# Mutating a minibinder against the cysteine protease Prp

Target, the ribosomal processing cysteine protease Prp from Bacillota: MIKVQIKRNNKYITQIKIKGHAQFGEYGKDLVCAGVSAVATGICNTLAKKGFLEEKKCAIILKNGNIMIDVYENDEVMQVILETLVISLESFTEDYHQYIKITYEEE

Starting binder, 84 residues: NLIERVRDFTRELLENPDDVDEIFDELDEDSTSPVDIFKATLALVAKAMNDVAKAKGGSEELLALVERIIEKIGQRYVEFLAKQ

Modelled complex:
């Protein structure tokens, strides 16, 4: 099962964790796992390309099929990028709740 | 308006599943526009899911699942924009 944890402070995303999306089948990839992996990788690449890692406004850890995005300094463009990730992940849960679960935490 | 642009792009991906790689390659990856960020994200998801569906035999049922997810992502982003 893919597990997503989203932390917010008020409205702003402060952390996103994604686990279990790298557990693909033999001949192909599970559709949900492939979609989650693509969205997460694309968003991480976008954060890096916009300079947020270089500026130390966020950090990204990609290890062992786990992704963790930590926000250290908020930025309006960064939040749009992060909200795009959240919206995309939420779209999987309506039809694929047996494969993906999202939990939310307020700080 | 931004909502119509999101709907039109989502429809473009749904109606042209064989062109998704080309559509993705033509997007402005340097843009900071929320709509352009969404378009790049949706195209990437469409590409990844279409590739998996084809690897599993490309049945009408699998392709319909891909289309349903693409459509839901587009609809959720429209809802997000309406709240801004």
């Amino acid at each position: 099962m893919i597990k997503v944890q989203i932390k917010r402070n008020n409205k702003y995303i402060t952390q996103i964790k994604i686990k279990g999306h790298a557990q693909f089948g033999e001949y192909g990839k599970d559709l949900v796992c492939a979609g989650v992996s693509a969205v997460a990788t694309g968003i991480c690449n976008t954060l890096a390309k916009k300079g947020f890692l270089e500026e130390k406004k966020c950090a990204i850890i990609l290890k062992n099929g786990n992704i963790m995005i930590d926000v250290y300094e908020n930025d309006e463009v960064m939040q749009v990028i992060l909200e795009t990730l959240v919206i995309s992940l939420e779209s999987f849960t309506e039809d694929y709740h047996q494969y993906i679960k999202i939990t939310y935490e307020e700080e | 308006n931004l909502i119509e642009r999101v709907r039109d792009f989502t429809r473009e991906l749904l109606e042209n599943p064989d062109d998704v790689d080309e559509i993705f390659d033509e997007l402005d990856e340097d843009s900071t526009s929320p709509v352009d960020i969404f378009k790049a994200t949706l195209a990437l998801v469409a590409k990844a899911m279409n590739d998996v569906a084809k690897a599993k035999g490309g049945s009408e049922e699998l392709l319909a699942l891909v289309e349903r997810i693409i459509e839901k992502i587009g609809q959720r982003y429209v809802e997000f924009l309406a709240k801004q």

The site was a largely helical surface with hydrophobic residues (L31, V39, I81, F92) and charged ones (K49, K50, E90, E94, D95). The binder met it with helices 3 and 4 and the loop preceding helix 3. All structures and outcomes here were computed, not measured. Each mutant was made from the incumbent, the best design so far, and compared with it.

## A48I

Binder A48, in helix 3, grazed target A34 and A38. The verdict was reduced predicted binding. No reliable pose emerged; isoleucine, branched near the backbone, may have fitted poorly here.

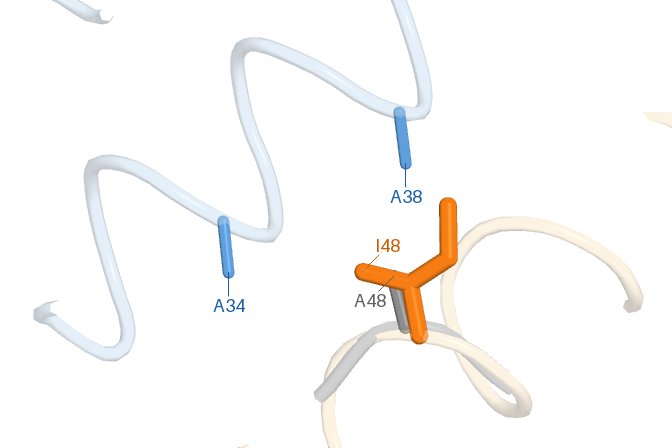
A48I laid onto the earlier pose near target A34 and A38, with the old side chain gray, the new orange and target residues blue. Only one of the repeated predictions is pictured each time, with dashes for its possible hydrogen bonds; some don't hold up in repeat predictions, and the text doesn't count them.

## V66I/I69W/F80A

In helix 4, V66 brushed target L31, I69 lay against target F92 and Y96, and F80 against target E83 and I87. The mutant was predicted to underperform the incumbent. Its placement was uncertain, leaving tryptophan crowding and the lost phenyl ring both plausible causes.

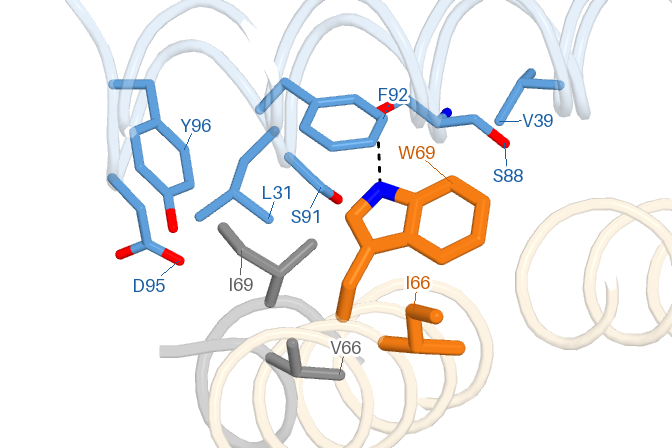
I69W and V66I near target L31, F92 and Y96.

## F38D/M49F/Y77M

Binder F38 skimmed target T84, M49 rested on target L31, G35 and F92, and Y77 on target I87. Modelling suggested far poorer binding, without a dependable pose. Burying aspartate could be costly, but no mutation was isolated.

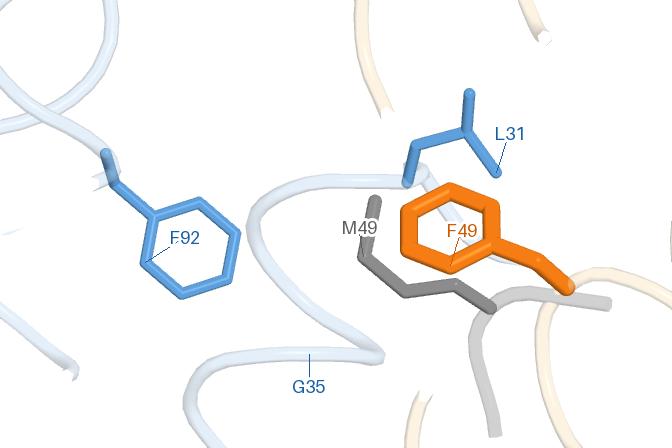
M49F laid onto the earlier pose near target L31, G35 and F92.

## I37F/V45F/L65Q

Binder I37 contacted target I81, V45 target V39, and L65 target L31 and Y96. This mutant was expected to stick far less tightly and could not be placed reliably. Two bulky rings and a polar amide may have disrupted hydrophobic packing.

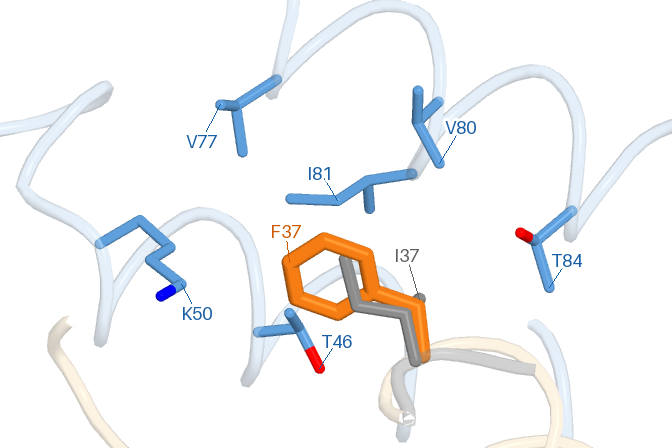
I37F near target V77, V80 and I81.

## E29D/M49S

The binder's loop residue E29 formed a salt bridge with target K49, while M49 covered target L31, G35 and F92. Predicted affinity fell, and the pose was unresolved. Both side chains became shorter, perhaps too short to reach their partners.

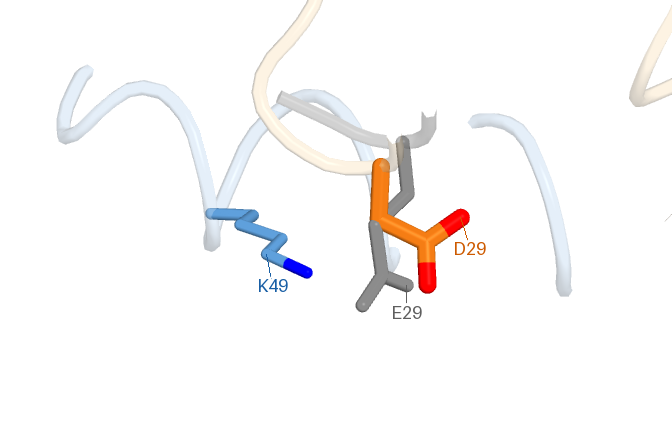
E29D laid onto the earlier pose near target K49.

## L65K/I73A/F80N

Along helix 4, L65 met target L31 and Y96, I73 target S88 and S91, and F80 target E83 and I87. Computed affinity was sharply down, with no trustworthy pose. Shrinking or polarizing three hydrophobic side chains probably weakened the helix's packing.

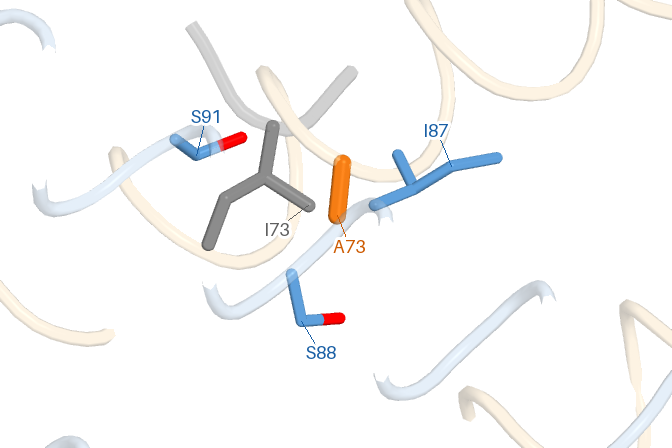
I73A near target I87, S88 and S91.

## R68A/R76K

Binder R68 paired with target D95, and R76 with target E90 and E94. The predicted verdict was essentially unchanged binding, so the incumbent stayed. A68 made no lasting contact, and K76 kept the E94 bridge but lost E90. Binder K56 gained contact with target D30. The two lost bridges seemed dispensable, perhaps because water competes for exposed charges.

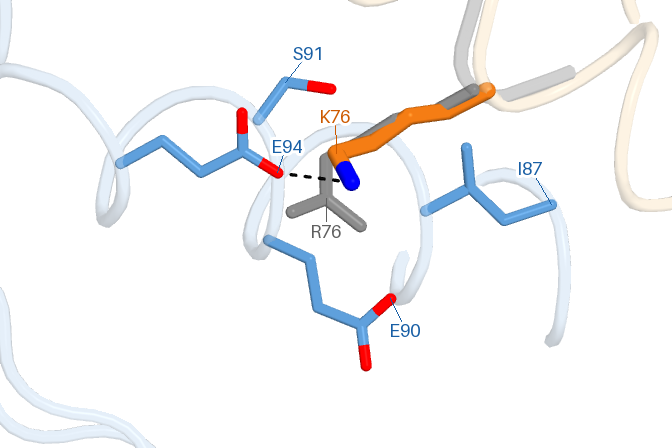
R76K near target E90, S91 and E94.

## M49R/V52L/L65A

Binder M49, V52 and L65 all touched target L31, among other residues. In the prediction, this mutant fell short of the incumbent and found no convincing pose. Adding a charge while reshaping the side chains around that leucine may have spoiled a hydrophobic cluster.

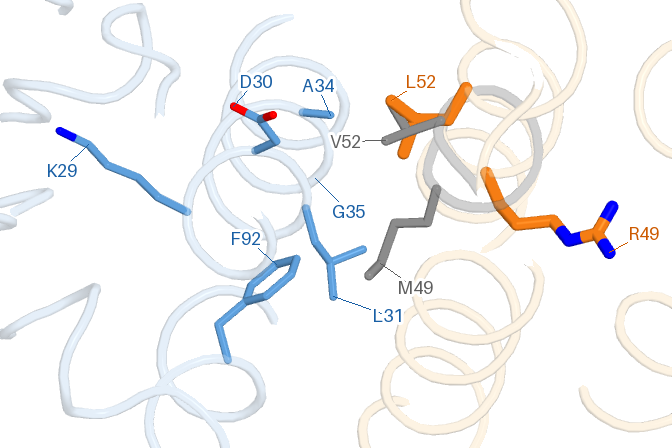
V52L and M49R near target L31, A34, G35 and F92.

## P34F/Y77L

Binder P34, early in helix 3, sat on target V80, and Y77 on target I87. The calculation pointed to poorer binding. With the pose uncertain, contacts offered no explanation, although proline often helps to start a helix.

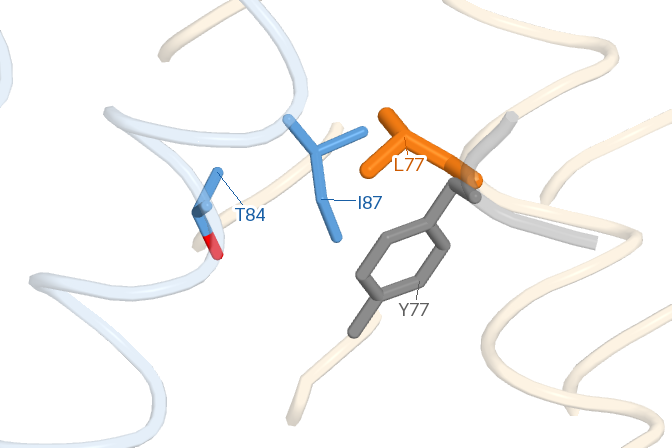
Y77L near target T84 and I87.

## R68K/I73Y

Binder R68 bridged to target D95, and I73 lay against target S88 and S91. The mutant was predicted to hold much less tightly, with no credible pose. Lysine preserved the charge, so a large ring facing two small serines was the likelier culprit.

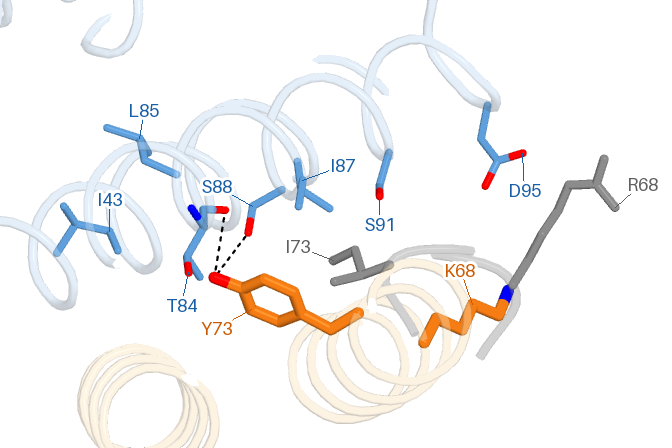
I73Y and R68K near target S88, S91 and D95.

## V45I/K56M/R68K

Binder V45 contacted target V39, K56 grazed target D30, and R68 paired with target D95. The combination was predicted to enhance affinity and became the incumbent. I45 stayed on V39, M56 settled against D30, and K68 kept the bridge, while binder F80 lost target E83. Fuller packing may have helped, though no single mutation could be credited.

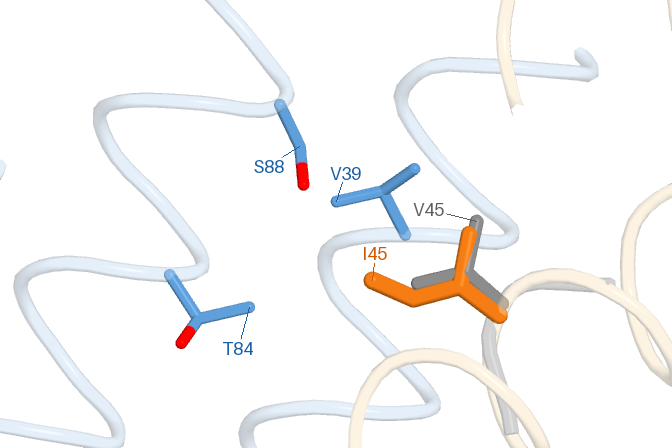
V45I near target V39, T84 and S88, with the old binder laid onto the new pose.

## T41A/L44E

In helix 3, T41 touched target T84 and L44 brushed target G42. Computed affinity rose, and both mutations were kept. A41 retained T84, while E44 lay against G42 and took over the salt bridge to target K49 from binder E29. Binder I45 gained target I43; binder M49 and V52 gained target A38, though M49 lost F92. The charge pair and a smaller residue at 41 may have seated the helix better.

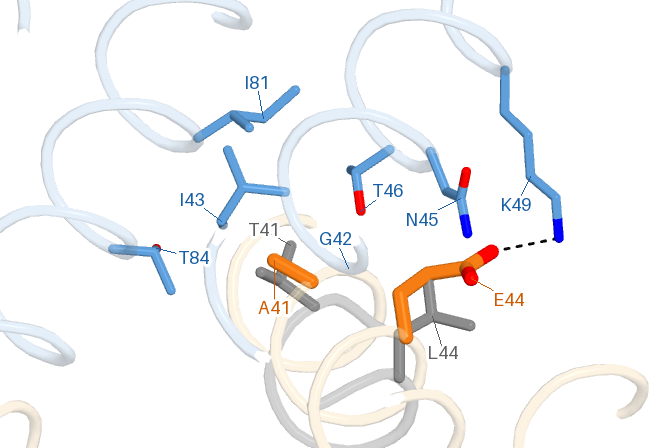
T41A and L44E near target G42, K49 and T84.

## E44L/E61D/I73F

Binder E44 bridged to target K49, E61 hydrogen-bonded to target Y27, and I73 touched target S88. The verdict was greatly reduced predicted binding, with no settled pose. Removing the charge at 44, shortening 61 or enlarging 73 could each have contributed.

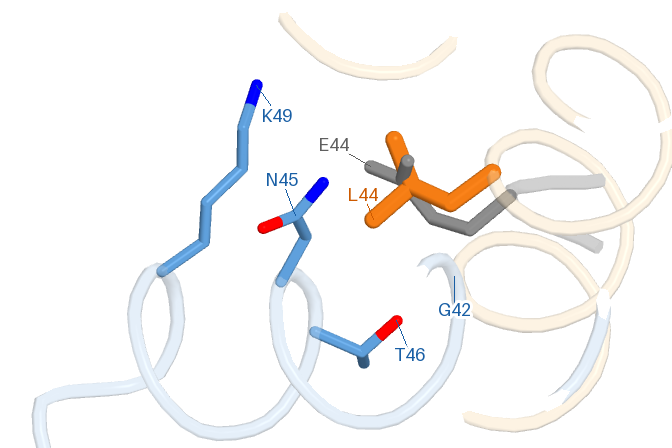
E44L near target G42, T46 and K49.

## A48Q

Binder A48 now rested on target A38 and T41. The mutant outperformed the incumbent in the model and replaced it. Q48 kept both partners, while binder V52 lost A38, so the contacts did not explain the gain. Glutamine, unbranched near the backbone, may have fitted where isoleucine had not, although that test used an earlier design.

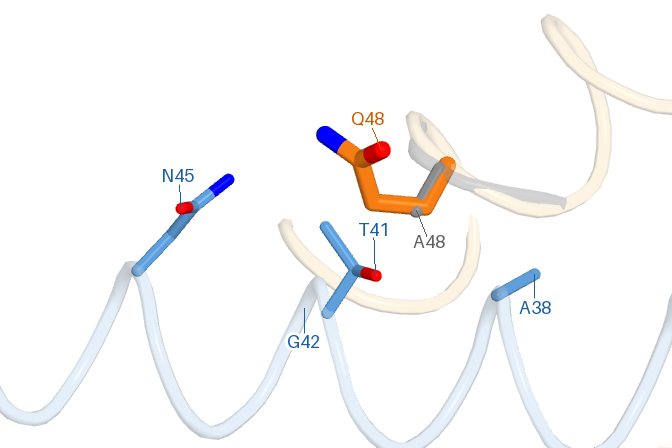
A48Q near target A38, T41, G42 and N45.

## I45F

Binder I45 nestled against target V39 and I43. Modelling indicated far poorer binding. F45 kept only V39; binder F38 lost target T84 and Q48 lost target T41, though M49 gained target G35. The ring was probably too large and displaced the helix, consistent with the earlier mutant containing V45F.

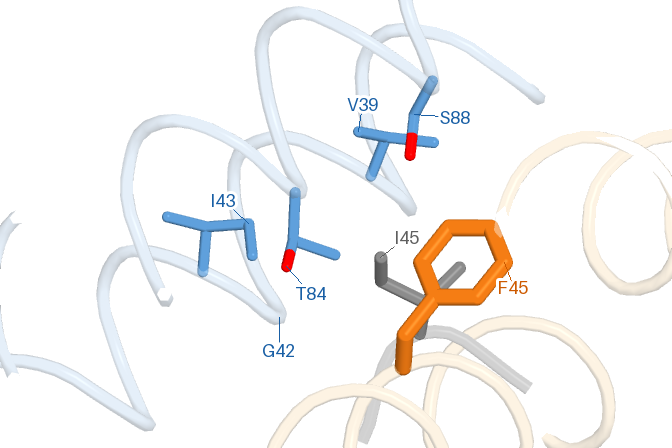
I45F near target V39, G42 and I43.

## E29R/A40E

Binder E29 made a backbone hydrogen bond to target K50, and A40 skimmed target T46. This mutant was expected to stick more tightly and became the incumbent. R29 kept the backbone bond, and E40 formed a salt bridge with K50. That pairing was a plausible cause, but was not tested alone.

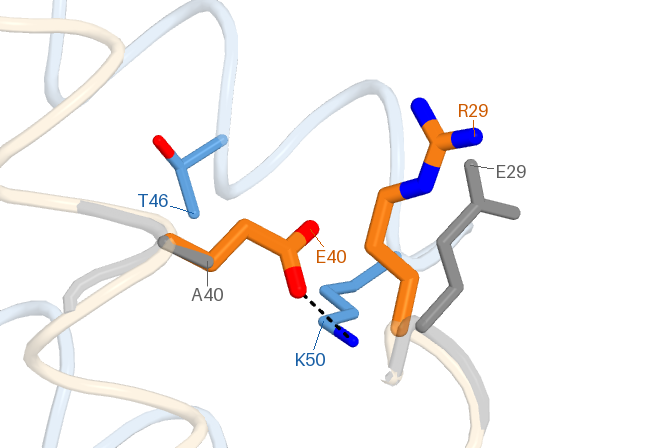
E29R and A40E near target T46 and K50.

## I37V/E40L/M49L

Binder I37 contacted target V77, V80 and I81, E40 paired with target K50, and M49 touched target A38 and V39. Predicted affinity was roughly preserved, and the incumbent stayed. V37 kept its partners, L49 met G35 and A38, and L40 lost the bridge. Elsewhere, binder E61 lost target Y27, while binder S31 gained a backbone bond to K50 and M56 reached target L31. These gains may have offset the losses.

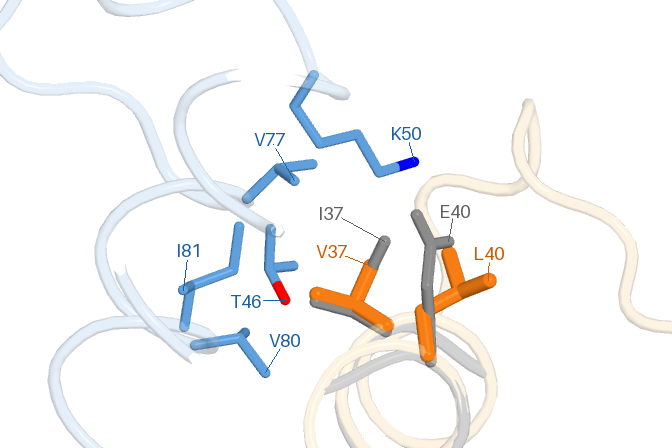
I37V and E40L near target K50, V77, V80 and I81.

## The final design

The best design carried E29R/A40E/T41A/L44E/V45I/A48Q/K56M/R68K. It was predicted to bind far better than the start, with a confidently modelled interface.

Final sequence: NLIERVRDFTRELLENPDDVDEIFDELDRDSTSPVDIFKEALAEIAKQMNDVAKAMGGSEELLALVEKIIEKIGQRYVEFLAKQ

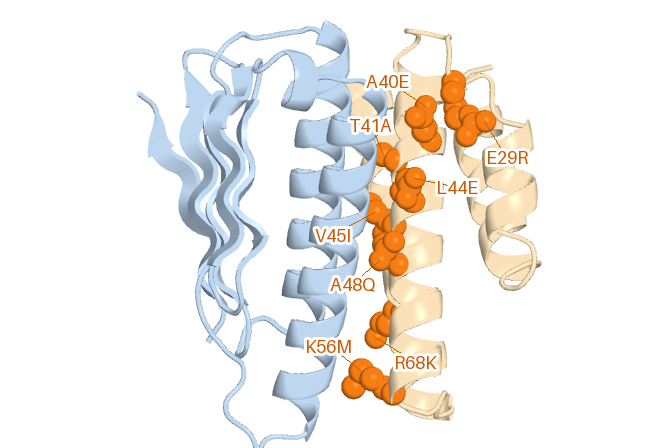
The final complex, with the target pale blue, the binder pale orange and side chains differing from the start as orange spheres.

## What Prp wants from a binder

The predictions favored a closely fitted helix 3: isoleucine at binder 45 against target V39 and I43, glutamine at 48 over target A38 and T41, and alanine at 41 facing target T84. Aliphatic side chains suited 37, against target V77, V80 and I81, and methionine or leucine suited 49. Glutamates at 44 and 40 complemented target K49 and K50, although the latter seemed replaceable.

On helix 4, the favored designs kept L65, I69, I73 and F80 against target L31, F92, S88 and I87, respectively. Basic residues at 68, 72 and 76 faced the target's acidic E90, E94 and D95, with some bridges apparently expendable.

The clearest changes to avoid were phenylalanine at 45 and isoleucine at 48, each tested alone. Aromatic rings or alanine at 73, and polar or small residues at 49, 65 or 80, were also disfavored, but only in combinations, so their individual costs remained uncertain.